# Reading the interface between a minibinder and an archaeal SRPBCC protein

The starting design is a helical minibinder of 85 residues that rests against a helix and neighboring strands of its target, an SRPBCC family protein from Archaea.

Target: MDPHLDGGASQRNVVTFTVEASRTVPYTVEQAWSVLDGFSDVAEWSNSIHRSWQEGDGPTTGIGAERGCELLPGRIVHERIVDYEQASHMRVEVSRSEGLPIASMITDYHVEADGPNATRVSGQASLELSLPPVLLKALQARLDAKLSERIEQAFADLEHELNRRFG

Starting design: MKLITREELEELAKGIEREDRREFVLKVMNRILDDGTEVTPEEVKELFKKFRENPKYYMINFGDFYEILFDEDPDPEYFMKLLED

Modelled complex:
Amino acid sequence: MDPHLDGGASQRNVVTFTVEASRTVPYTVEQAWSVLDGFSDVAEWSNSIHRSWQEGDGPTTGIGAERGCELLPGRIVHERIVDYEQASHMRVEVSRSEGLPIASMITDYHVEADGPNATRVSGQASLELSLPPVLLKALQARLDAKLSERIEQAFADLEHELNRRFG
Amino acid sequence: MKLITREELEELAKGIEREDRREFVLKVMNRILDDGTEVTPEEVKELFKKFRENPKYYMINFGDFYEILFDEDPDPEYFMKLLED
């Protein structure tokens, strides 16, 4: 019997999860940005990333910079900066993933001065999963909470790295 | 609306050839039902059809669900065996 994937009715398997976080850190915009701007070094400060590396021979930061991030053994995301303004914002797009059901993921990072010696760092991530509808339905409420917790933890990790470098 | 019963779920899971994979998939699916998710037999049939057509890919999906649902990763060596042909 030949398994066949054509269905009569279209099923939507795209659910967008949006999470946000922000944190004011007692460091200048340039200091806060310097951590984010070490694009392929993200595993050096983020506890949720097992290892990271630069991909290709392109730029190390700015539009077109590419990195790989292994979140857990065998679970890899490949990311590229697609919008960028030095010491202000970057938009990171997942271009490909392995071992993860990611259809698309975009993360926007922003830094802005919050007084003369402080910076508000903020981020917004939009995640679409390529999963069967029954599994998406089961995950919706649980995943929102977990994604929010994870992005807030990433900014706590960022502040910890700033403390280490500049504190 | 007709929701799947546990007996129907187990019957449909017989289409998953490896007992170790079937046991893991059922553990995840039963937790989804325990949480009160409304699941129909048609939805499970479609899911398990896709599973049979690409078992490794969907085993990875079920591993992701395990982590989310149980707040822990499955044993790595055990799970790697589930992924092997």

Binder residues I32, V39, L47, F65 and I68 cover a nonpolar patch that includes target P132, V134, L135, A138 and L139. Around it, binder D35, E43, D64 and D71 form salt bridges with target R142, K137, R75 and K146, respectively.

All structures and outcomes here come from computation, with nothing measured in the laboratory. Each mutant carries swaps in the binder and is compared with the template, the best design so far.

## 1. L47I/E67R

What does L47I/E67R do to the starting design?

Prediction: Binding is essentially unchanged, and the template stays. Isoleucine, an isomer of leucine, keeps the contacts from helix 3 to target P132 and V134. The new R67 sits near target R150, but these like charges bring no evident net penalty.

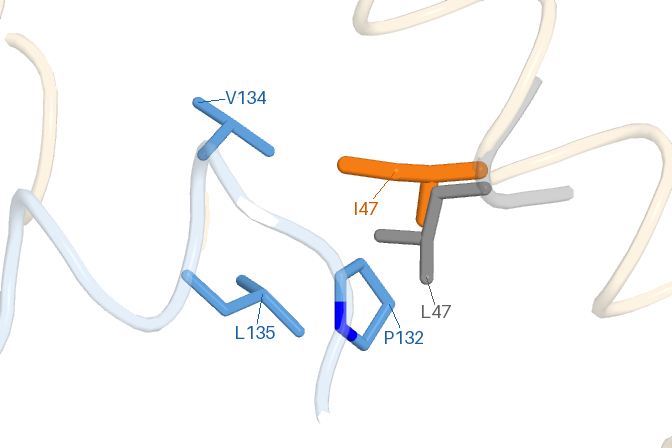
L47I is shown with target P132, V134 and L135, with the old side chain gray, the new one orange and target residues blue. Each close-up shows one of several predicted models, with close polar atoms joined by dashes; the text follows the consensus of the predictions, so the two can differ.

## 2. E43W/D73N

How does the complex respond to E43W/D73N?

Prediction: The pair is predicted to destabilize the complex and is dropped. Tryptophan cannot replace the salt bridge from binder E43 to target K137, while loop residue D73 has no lasting contact to lose. The missing bridge is a plausible cause, though the mutant cannot be placed reliably on the target.

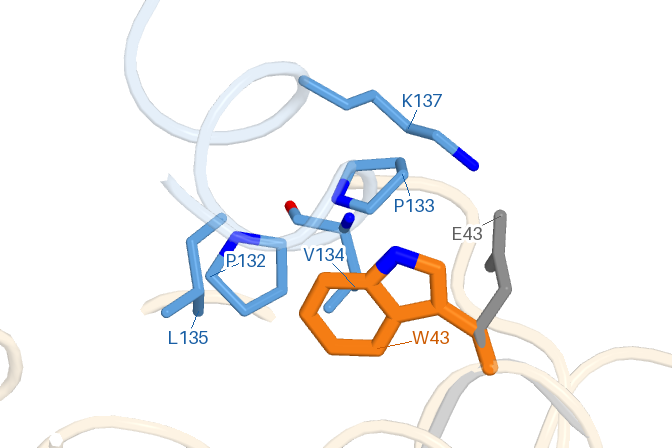
E43W is overlaid on the template's pose, beside target P132, V134 and K137.

## 3. E43K/D71R

What follows from the charge reversals E43K/D71R?

Prediction: Modelled binding is weaker, so neither swap is kept. In the template, these acidic residues pair with target K137 and K146. Positive replacements could repel those lysines, but the mutant's placement is uncertain and the two effects cannot be separated here.

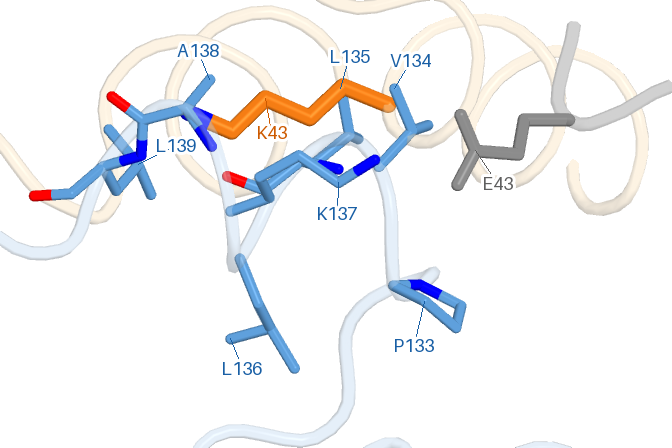
E43K is overlaid on the template's pose, near target V134, K137 and A138.

## 4. K49Y/I60Y

Do the two tyrosines of K49Y/I60Y make a difference?

Prediction: The mutant comes out about level, leaving the template in place. Binder position 49 makes no steady contact with either side chain. On helix 4, Y60 reaches target G99, which I60 does not, but touching this glycine appears to add little.

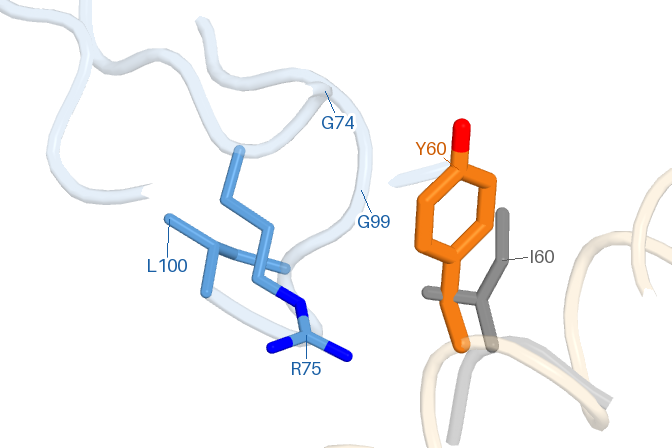
I60Y is shown with target G74, R75, G99 and L100.

## 5. R31Q/D73P

Where does R31Q/D73P stand against the template?

Prediction: The two are about even, and the swaps are set aside. Q31 removes a positive charge near target R142, and binder I68 gains a backbone hydrogen bond to that arginine. Position 73 stays out of steady contact. These seemingly helpful changes do not explain the flat result.

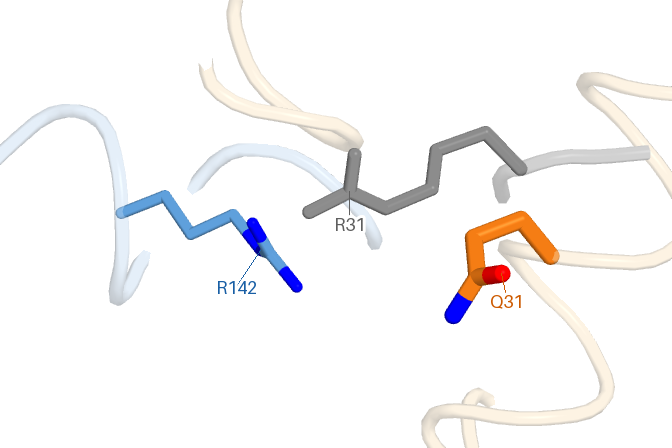
R31Q appears beside target R142.

## 6. E46K/E67D

What is the effect of E46K/E67D?

Prediction: Computed binding holds steady, as does the template. Binder position 46 has no regular partner before or after. The shorter D67 gains a salt bridge with target K146, perhaps worth little because water competes for exposed charges.

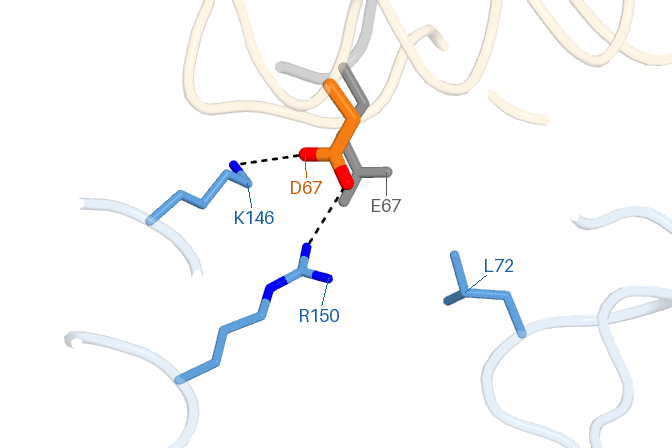
E67D is shown among target L72, K146 and R150.

## 7. Y57E/F65A

What happens when Y57E/F65A replaces two aromatic residues on helix 4?

Prediction: The swaps are predicted to strengthen binding, and this mutant becomes the template. Binder position 57 trades a hydrogen bond to the backbone of target S130 for packing and a salt bridge with target R12. The small A65 still touches target L135 and L139 but gives up L131, and the binder shifts on the target. Less bulk may allow a better seating, or the new charge pair may favor it; neither swap is tested alone.

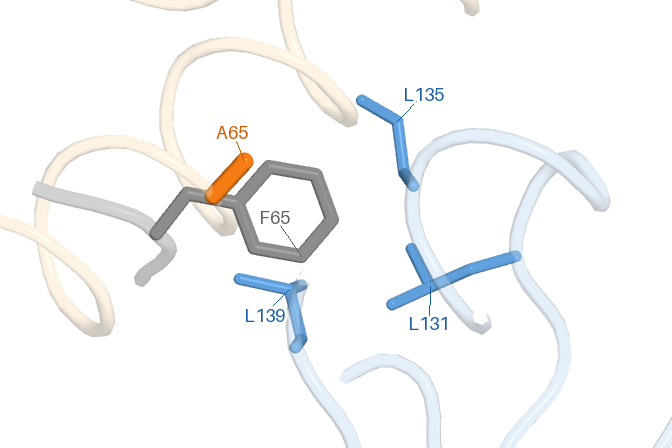
F65A is shown with target L131, L135 and L139.

## 8. E67Y

How does the single swap E67Y fare?

Prediction: It leaves expected binding about the same and is not retained. In the shifted template, binder E67 pairs with target K146. Tyrosine instead lies against target L72, R75 and L100, while binder A65 loses touch with target L139 and binder I68 with target R142. The gains and losses may cancel.

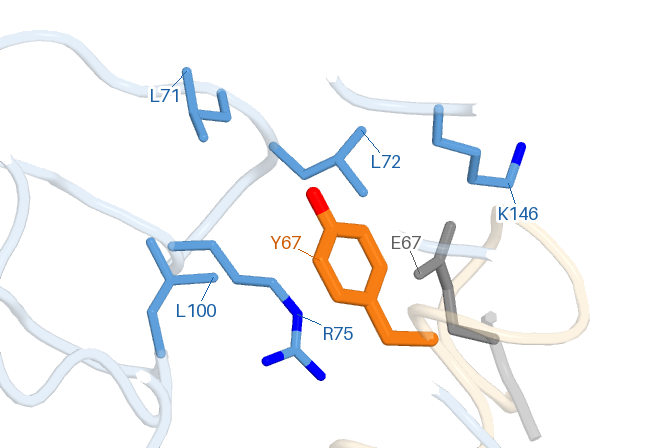
E67Y appears with target L72, R75, L100 and K146.

## 9. L47K/Y58E

What comes of introducing charges with L47K/Y58E?

Prediction: This mutant comes out behind and is discarded. Binder L47 and Y58 both rest on target P132, and both replacements leave it: K47 touches target V134 and L135, and E58 hydrogen-bonds to target S10. Binder E67 gains contact with target R75, but packing elsewhere on target L131, V134 and L139 is lost. Charged side chains probably cover this nonpolar patch less well.

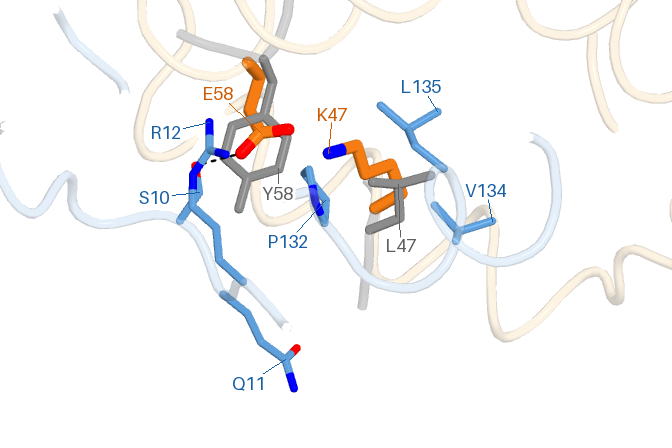
L47K/Y58E is shown with target S10, P132, V134 and L135.

## 10. D35Q/K50S

Does removing charges with D35Q/K50S matter?

Prediction: There is no clear change, and the template stands. Binder position 35 exchanges its salt bridge with target R142 for a hydrogen bond to the backbone of A138, which may compensate. The short S50 loses the lysine's contact with target Q11, apparently a dispensable one.

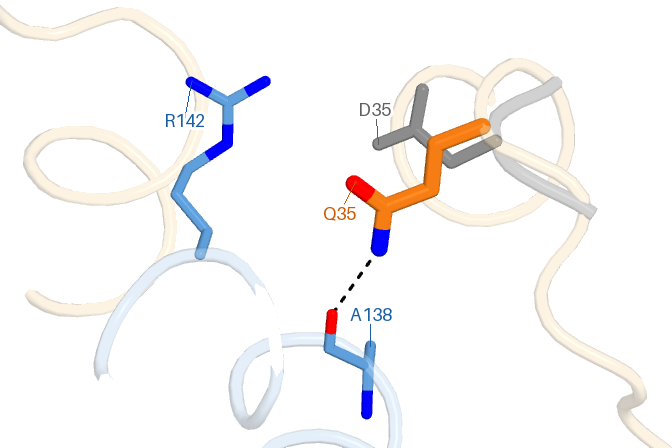
D35Q appears beside target A138 and R142.

## 11. F62K/L69Y

How does F62K/L69Y on helix 4 affect the complex?

Prediction: It is predicted to diminish binding sharply and is not carried forward. Binder F62 sits against target L135, which K62 only grazes. Y69 keeps the contact with target L139, adds R142 and hydrogen-bonds to the backbone of A138. Since position 69 gains contacts, the likelier cause is a charge replacing the nonpolar ring at 62, though this pair cannot prove it.

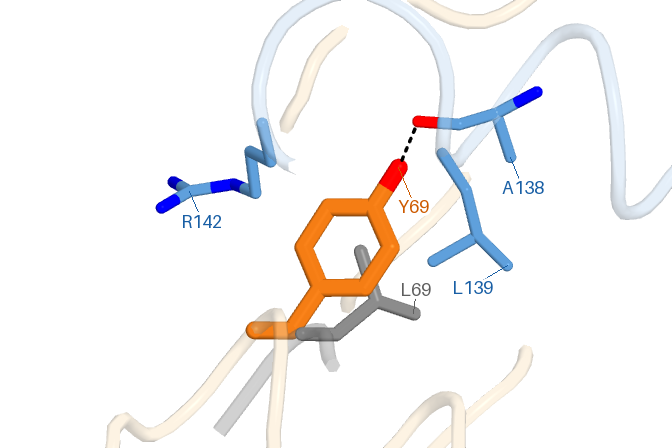
L69Y is shown with target A138, L139 and R142.

## 12. I32F/D64F

What do the two phenylalanines of I32F/D64F do?

Prediction: Computed binding is far stronger, making this the new template. On helix 2, F32 extends the isoleucine's contact with target A138 to V134 and L135. On helix 4, F64 gives up a salt bridge with target R75, keeps P101 and reaches L129, L131, L139 and L143.

Binder L47 also gains target L135, and binder I60 meets target G99 and L100, while binder E67 loses its bridge to target K146. Burying more leucine-rich surface probably outweighs the lost charge pairs, although each ring's share is unknown.

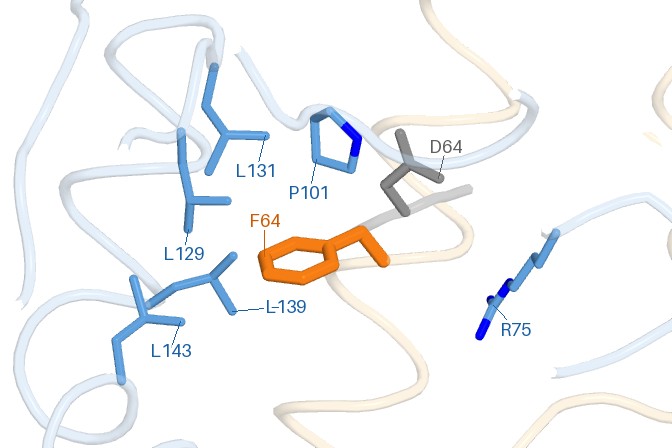
D64F is shown among target R75, P101, L129, L131, L139 and L143.

## 13. L47Q/E67M

How does L47Q/E67M compare with this template?

Prediction: The swaps are predicted to weaken binding and are dropped. Q47 keeps target V134 but loses P132 and L135. Binder E67 now forms salt bridges with target R75 and R150, whereas M67 merely brushes L72 and R75. Elsewhere, binder M29 replaces E43 against target V134, and binder F64 gains target L100. Poorer nonpolar cover, lost charge pairs or both could be responsible.

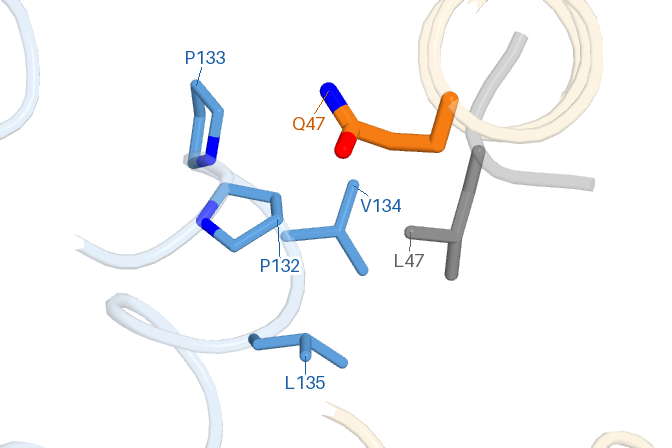
L47Q appears with target P132, P133, V134 and L135.

## 14. E38T/L69Y

What results from E38T/L69Y?

Prediction: Binding is expected to stay much the same, so the template remains. Binder position 38 hydrogen-bonds to target K137 through its backbone, which threonine preserves. Y69 keeps target L139 and R142 and adds packing and a hydrogen bond at A138, without clear benefit. Its tolerance here points further toward F62K as the problem in mutant 11, although the templates differ.

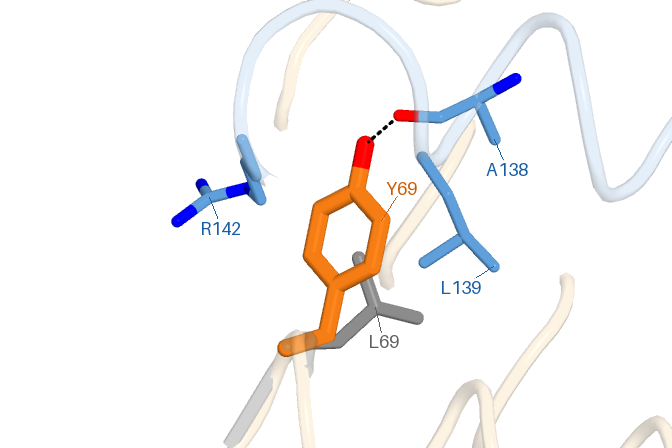
L69Y appears beside target A138, L139 and R142.

## 15. D71R

What does D71R do on its own?

Prediction: It roughly ties with the template and is not adopted. Binder D71 pairs with target K146 but lies near the like-charged E149. Arginine pairs with E149 instead, so this loop seems to find a partner with either charge. That casts suspicion on E43K in mutant 3, allowing for the different pose there.

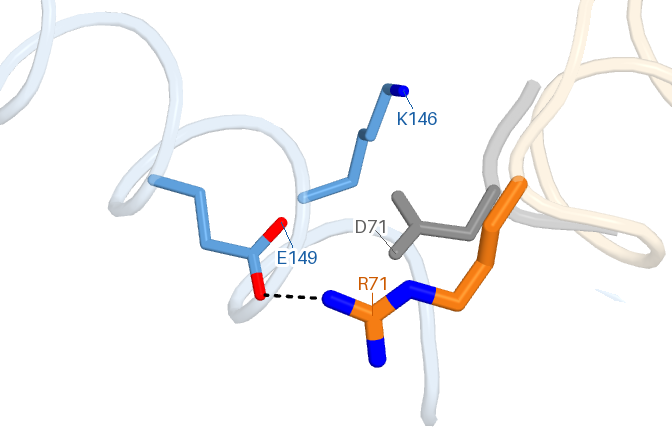
D71R is shown with target K146 and E149.

## 16. D73P

How does D73P alone affect the complex?

Prediction: It is predicted to boost binding and joins the template. Binder D73 now touches target L72 and forms a salt bridge with R75, while proline keeps only the L72 contact. Contacts alone do not explain the gain. Proline may stiffen a loop that now meets the target, which would fit the lack of benefit in mutant 5, where this position makes no steady contact.

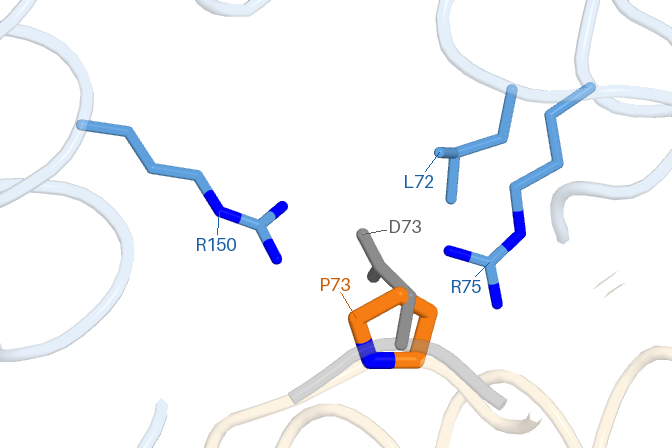
D73P appears with target L72, R75 and R150.

## The resulting design and what the target favors

The best design carries I32F/Y57E/D64F/F65A/D73P, and its predicted binding is far stronger than that of the start.

Final design: MKLITREELEELAKGIEREDRREFVLKVMNRFLDDGTEVTPEEVKELFKKFRENPKEYMINFGFAYEILFDEPPDPEYFMKLLED

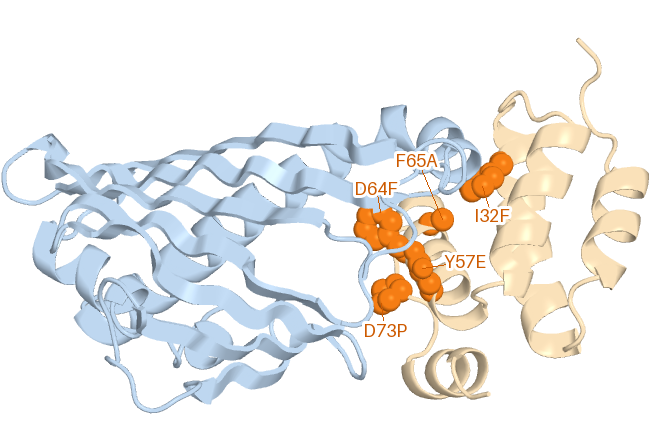
The whole final complex is shown with the target pale blue, the binder pale orange and the side chains that differ from the start as orange spheres.

The predictions favor broad nonpolar cover of the target surface from L129 to L143. Binder F32 and F64, introduced together, bring the largest gain, supported by L47, Y58, F62, I68 and L69. Bulk is not favored everywhere: the small A65 comes out ahead in combination with E57, whose bridge to target R12 is not seen in the final interface.

Around this patch, the models pair acidic binder residues with basic target ones: D35 with R142, E43 with K137, E67 with R75 and R150, and D71 with K146. E43 looks the most worth keeping, while positions 35, 67 and 71 tolerate some substitutions. Proline is favored at binder position 73 once that loop lies against target L72.

The predictions argue against charged or polar replacements at binder positions 47, 58 and 62, and against tryptophan or lysine at 43, though each warning rests on paired swaps. They favor filling the nonpolar center over adding isolated contacts at its rim.